# Shaping a nanobody against a Bifidobacterium monooxygenase

The nanobody covers a patch of strands, flanking helices and loops on an antibiotic biosynthesis monooxygenase from Bifidobacterium. The surface mixes nonpolar side chains with charged ones, many of them lysines.

Target: MQTILTKCRIKPGKEALAHEWMHFLADHLEEGNATLPDEGVYIETWFLSEEPEGLWMYTYTIVDDVEVQQKQFKHSAHTIDDKHKAYMKECVDYDNIVMLKPSVTLGDYSVFGR

Starting nanobody: QVQLVESGGGSVQPGESLRLSCQASGRNFKDLDMAWYRQAPGKQRELVARILILGITFYGDSAWGRFTISRDNTRNTVYLQMTSLNVEDTAVYYCNGRRVNYYYGAVIEEYWGRGTQVTVSS

All structures and binding effects here are computed and would need testing in the laboratory. Numbering runs sequentially along each chain, not by an antibody scheme. Every swap is in the nanobody, and each mutant is compared with the working design, the best so far.

## 1. What does F58Y do?

The swap is predicted to be tolerated, and the working design stays. Either ring at this CDR2 position rests against target Y94 and I97, so the added hydroxyl seems to contribute little.

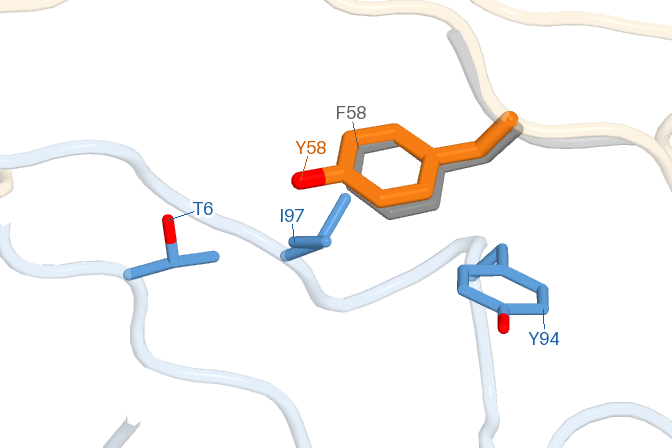
F58Y beside target T6, Y94 and I97, with the old side chain gray, the new one orange and target residues blue. Each close-up shows one of several predicted models, with close polar atoms joined by dashes; the text counts only contacts that most of the models share.

## 2. Does D31E matter?

Affinity is expected to stay about the same, so the swap is not kept. Neither acid at this CDR1 position makes steady contact with the target.

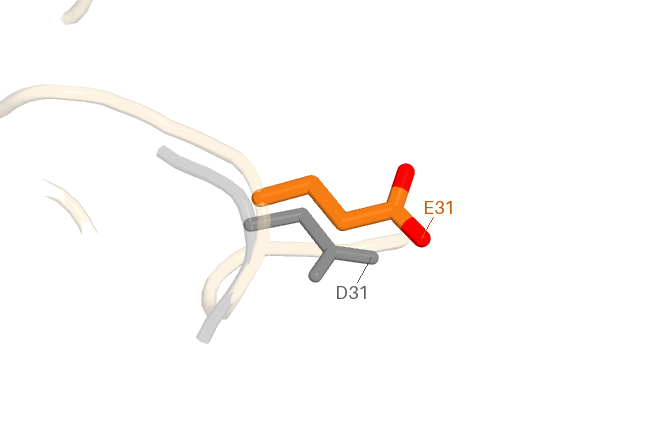
D31E, with no target residue near enough to draw.

## 3. How do L52M and G105I fare together?

They are predicted to diminish binding sharply and are dropped. L52 in CDR2 only grazes target M99, while G105 in CDR3 brushes target K7, V98 and L100. A branched side chain may crowd the glycine's spot, but the mutant has no reliable pose to show the cause.

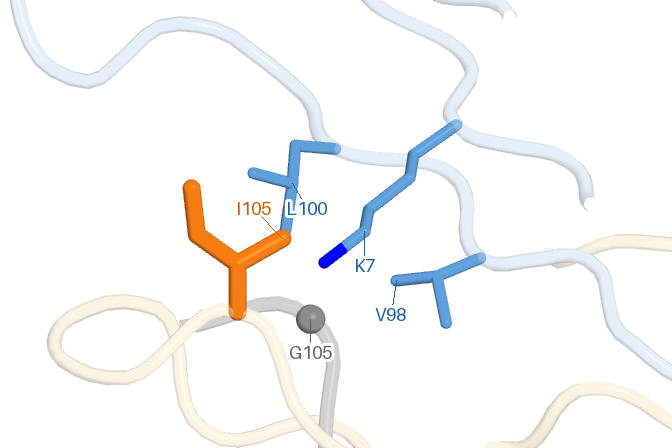
G105I near target K7, V98 and L100.

## 4. What comes of L54Y, F58Y and R98N?

This trio is expected to reduce affinity greatly and is discarded. No dependable pose emerges. Originally, L54 in CDR2 lies against target I4 and M99, and R98 in CDR3 holds target D95 through a salt bridge and a hydrogen bond to its backbone. F58Y was harmless alone, so suspicion falls on the bulkier residue 54, the lost charge, or both.

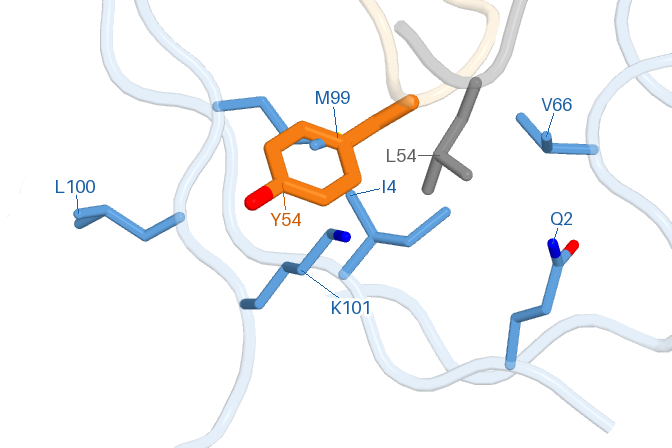
L54Y laid onto the earlier pose, near target I4, V66 and M99.

## 5. What about L52V, L54N and Y59D?

These CDR2 swaps are predicted to be severely damaging, and none is retained. Asparagine may suit L54's nonpolar neighbors poorly, whereas L52 and Y59 only skim target M99 and Y94, respectively. With the mutant's placement uncertain, the cause stays open.

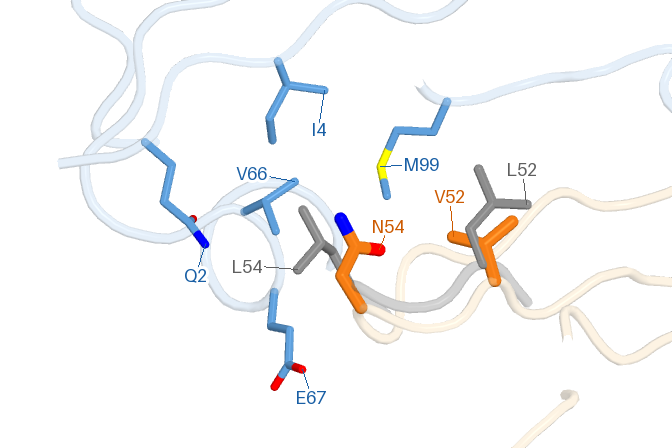
L54N and L52V near target I4, V66 and M99.

## 6. What happens with G55N and Y102H?

The pair is predicted to boost binding and enters the working design. In CDR2, G55 hardly reached target Q70, but asparagine hydrogen-bonds to target E67. In CDR3, Y102 leaned on target M99 and K101; histidine keeps the K101 contact, hydrogen-bonds to the M99 backbone and pairs its own backbone with K101's. These added bonds plausibly explain the gain, though neither swap is tested alone.

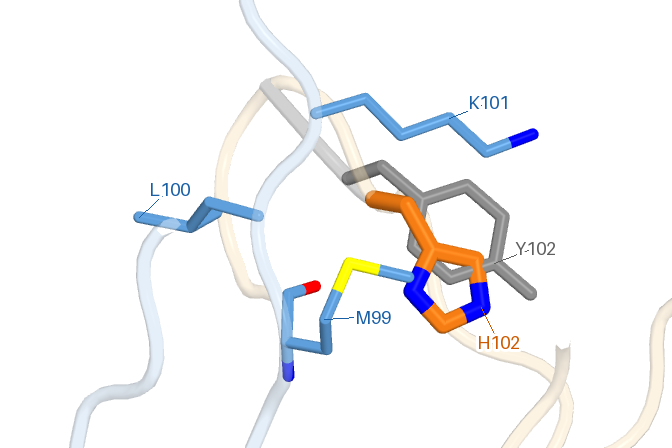
Y102H beside target M99, L100 and K101.

## 7. Do T57S and Y103D change anything?

Little change in affinity is expected, and the working design stands. Residue 57 in CDR2 bonds to target Q70 through its backbone, which serine preserves. In CDR3, aspartate gives up Y103's packing against target K101 and P102, suggesting the ring is dispensable.

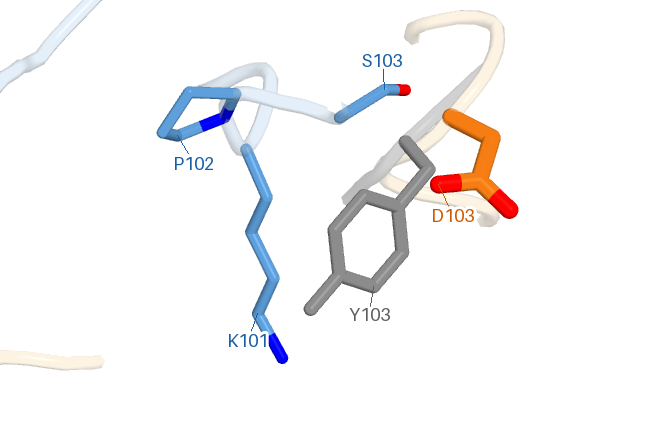
Y103D near target K101, P102 and S103.

## 8. What is the effect of I56L?

It is expected to enhance affinity and is carried forward. Isoleucine at this CDR2 position touches target I4 and V66, whereas leucine meets V66, Q70 and M99. Branching farther from the backbone apparently fits this largely nonpolar patch better.

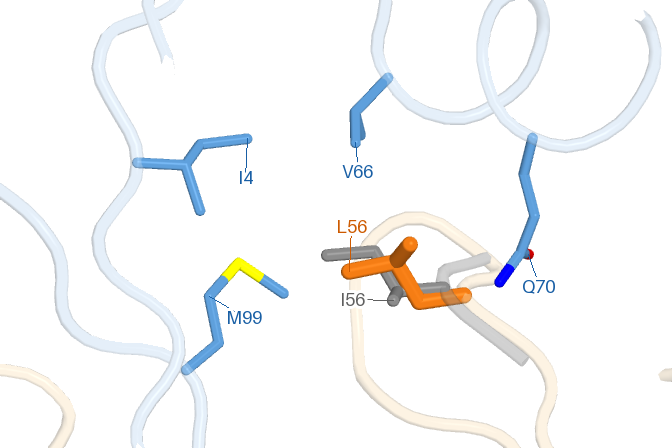
I56L among target I4, V66, Q70 and M99.

## 9. How does G105R behave?

Arginine is predicted to diminish binding greatly, so glycine stays. Where glycine skimmed target V98 and L100, arginine reaches target W56 and forms salt bridges with target E51 and E53. However, it also presses against the like-charged target K7, and nanobody H102 loses its backbone bond to target K101. Repulsion and a disturbed CDR3 may outweigh the new bridges.

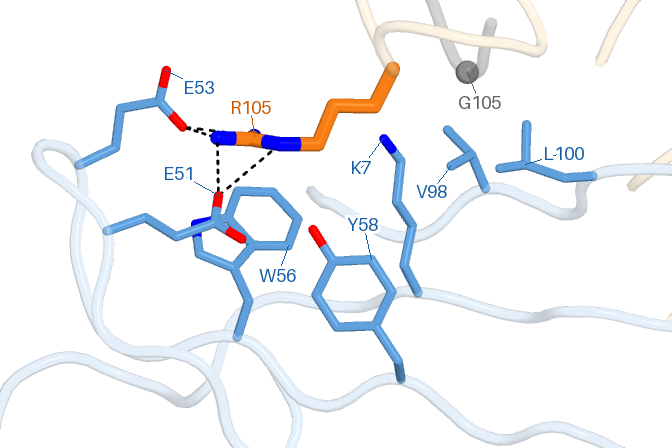
G105R among target K7, E51, E53 and W56.

## 10. Where do L54Q and L56T lead?

A steep fall in affinity is expected, and both are rejected. The two leucines shared target V66 and M99. Now Q54 has no steady partner, T56 lands on target A16, and nanobody I53, N55 and V100 lose contacts. The binder seems to shift once this nonpolar pair is gone.

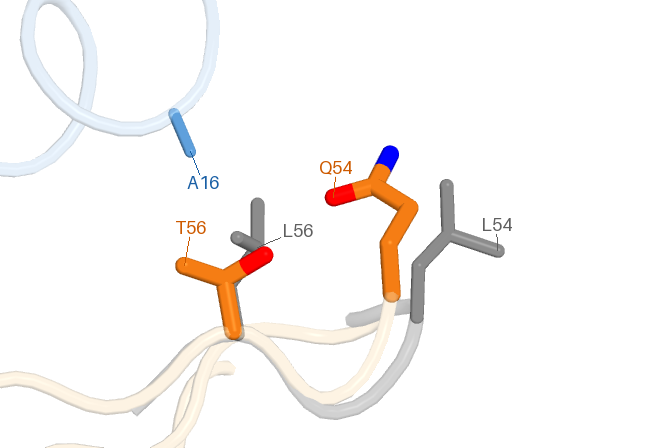
L56T and L54Q, with the old binder laid onto the new pose, near target A16.

## 11. What do D31E, Y59W and Y103Q bring?

Together they are predicted to be advantageous, and all join the working design. E31 still has no steady contact, and Q103 loosens the tyrosine's hold on target K101. Y59 only brushed target Y94, but tryptophan offers a broad ring to target K74. Nanobody T57 also gains a hydrogen bond to K74, and framework W64 settles against target M88 and K89. The new contacts cluster around W59, though its share is not isolated.

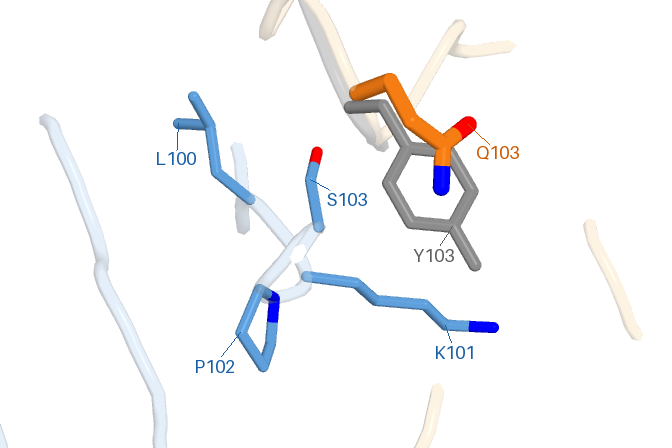
Y103Q near target L100, K101, P102 and S103.

## 12. How do R50H, I53D and L54H compare?

These CDR2 swaps are predicted to be highly damaging and are set aside. H54 keeps leucine's contacts, and D53 still touches target M99 while adding a salt bridge to target K101. But the shorter, mostly neutral H50 loses arginine's salt bridge to target D95 and its bond to the target Y94 backbone, a likely cost. Nanobody T57 also releases target K74.

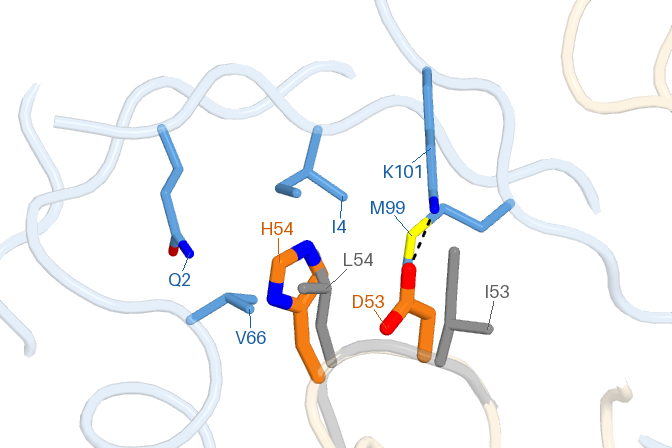
L54H and I53D near target V66, M99 and K101.

## 13. What follows from R50Y and L56W?

They are expected to reduce affinity markedly, and neither is adopted. Tryptophan extends leucine's contacts to target I4 and T6, while Y50 trades arginine's bonds for packing on target I97. The nanobody also loses its contacts with target K74 and M88. Extra bulk apparently cannot replace those interactions, and may itself displace the loop.

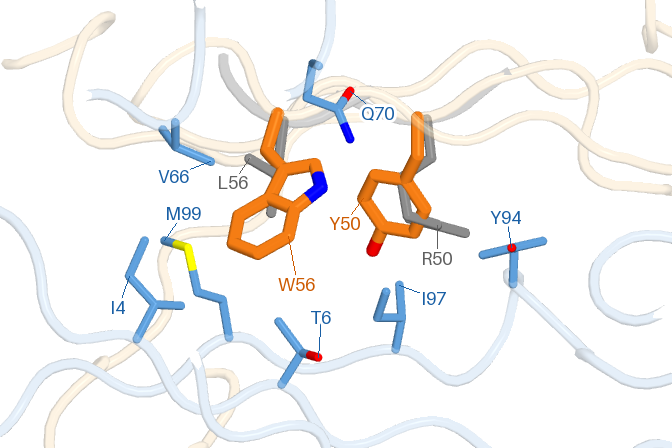
L56W and R50Y near target I4, T6, V66, Y94 and I97.

## 14. What does N55P do to binding?

Proline is predicted to diminish it, so asparagine remains. The ring touches target E67 but cannot donate a hydrogen bond. Nanobody L54, L56 and T57 lose contacts with target V66, M99 and K74, respectively, suggesting that proline also reshapes CDR2.

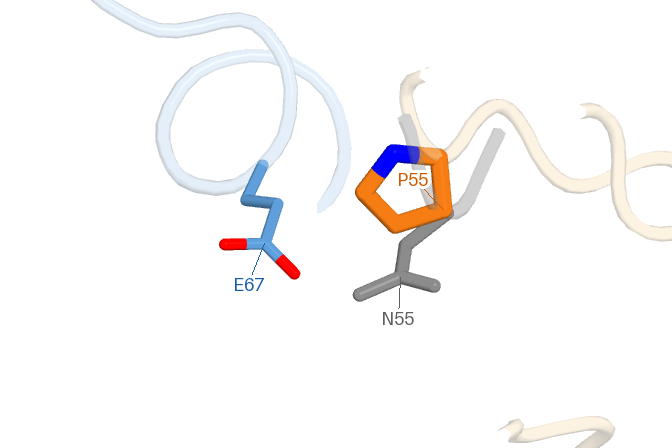
N55P beside target E67.

## 15. What results from I53Y, L56Q and Q103Y?

The combination is predicted to be tolerated, leaving the working design unchanged. Y53 adds a hydrogen bond to the target M99 backbone, Q56 keeps leucine's partners, and Y103 rests on target K101 and P102. Lost packing, including nanobody W59 on target K74 and W64 on target M88, may offset the gains.

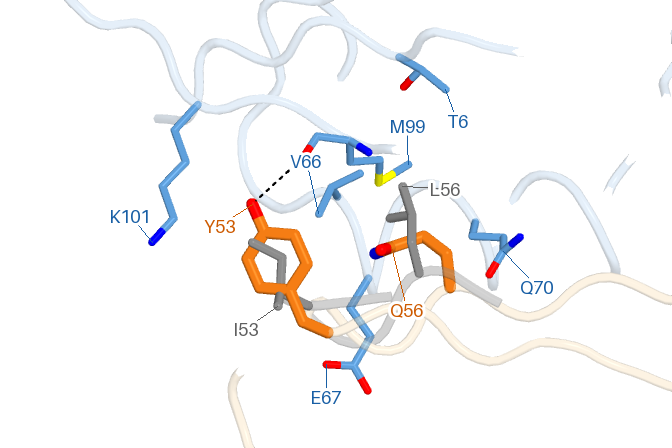
L56Q and I53Y near target V66, Q70, M99 and K101.

## 16. How do W59D and G105P turn out?

Affinity is expected to fall, and the pair is not kept. Aspartate forfeits tryptophan's packing on target K74 without forming a salt bridge. Proline sits closer against target V98 and L100 than glycine did, but may constrain CDR3. Either could be responsible.

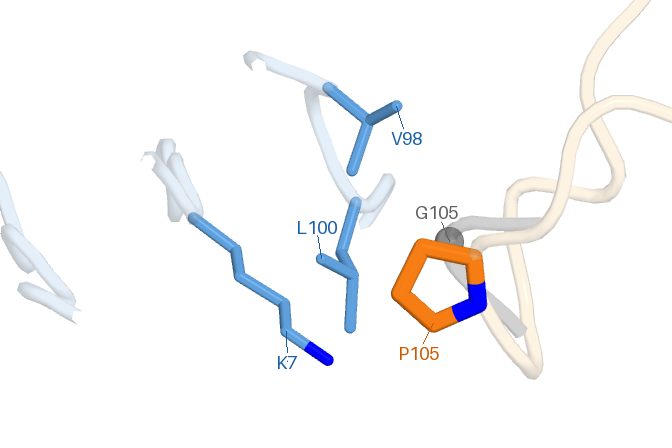
G105P near target K7, V98 and L100.

## What does this target want from a binder?

The best design is mutant 11, carrying D31E, G55N, I56L, Y59W, Y102H and Y103Q. It has a confidently modelled interface and is predicted to bind far better than the start.

Final nanobody: QVQLVESGGGSVQPGESLRLSCQASGRNFKELDMAWYRQAPGKQRELVARILILNLTFWGDSAWGRFTISRDNTRNTVYLQMTSLNVEDTAVYYCNGRRVNHQYGAVIEEYWGRGTQVTVSS

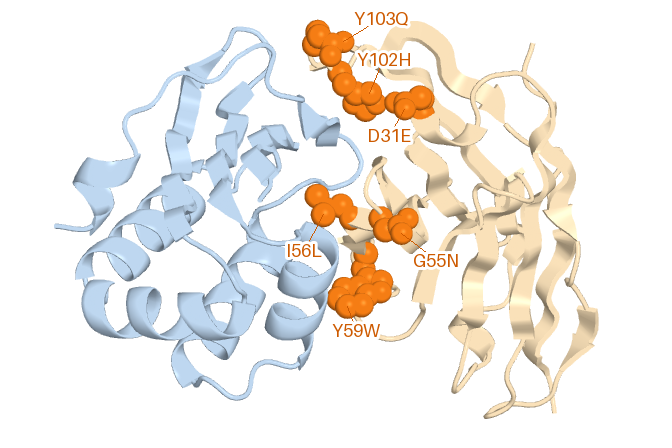
The final complex, with the target pale blue, the nanobody pale orange and changed side chains as orange spheres.

The predictions favor arginines at nanobody positions 50 and 98 to hold target D95, and an aromatic ring at 58 against target Y94 and I97. They favor leucines at 54 and 56 over target V66 and M99, although glutamine at 56 is tolerated in one combination. Around this core, they prefer nanobody N55 bonding to target E67, H102 bonding to the target backbone at M99 and K101, and W59 against target K74. Nanobody positions 31 and 103 appear permissive.

The changes to avoid are proline at 55 and arginine at 105, each predicted to be damaging alone. Every mutant that replaces R50, L54, R98 or G105 also fares worse, though mostly alongside other swaps. A new salt bridge or wider contact seems to be a poor trade when it disrupts the existing network.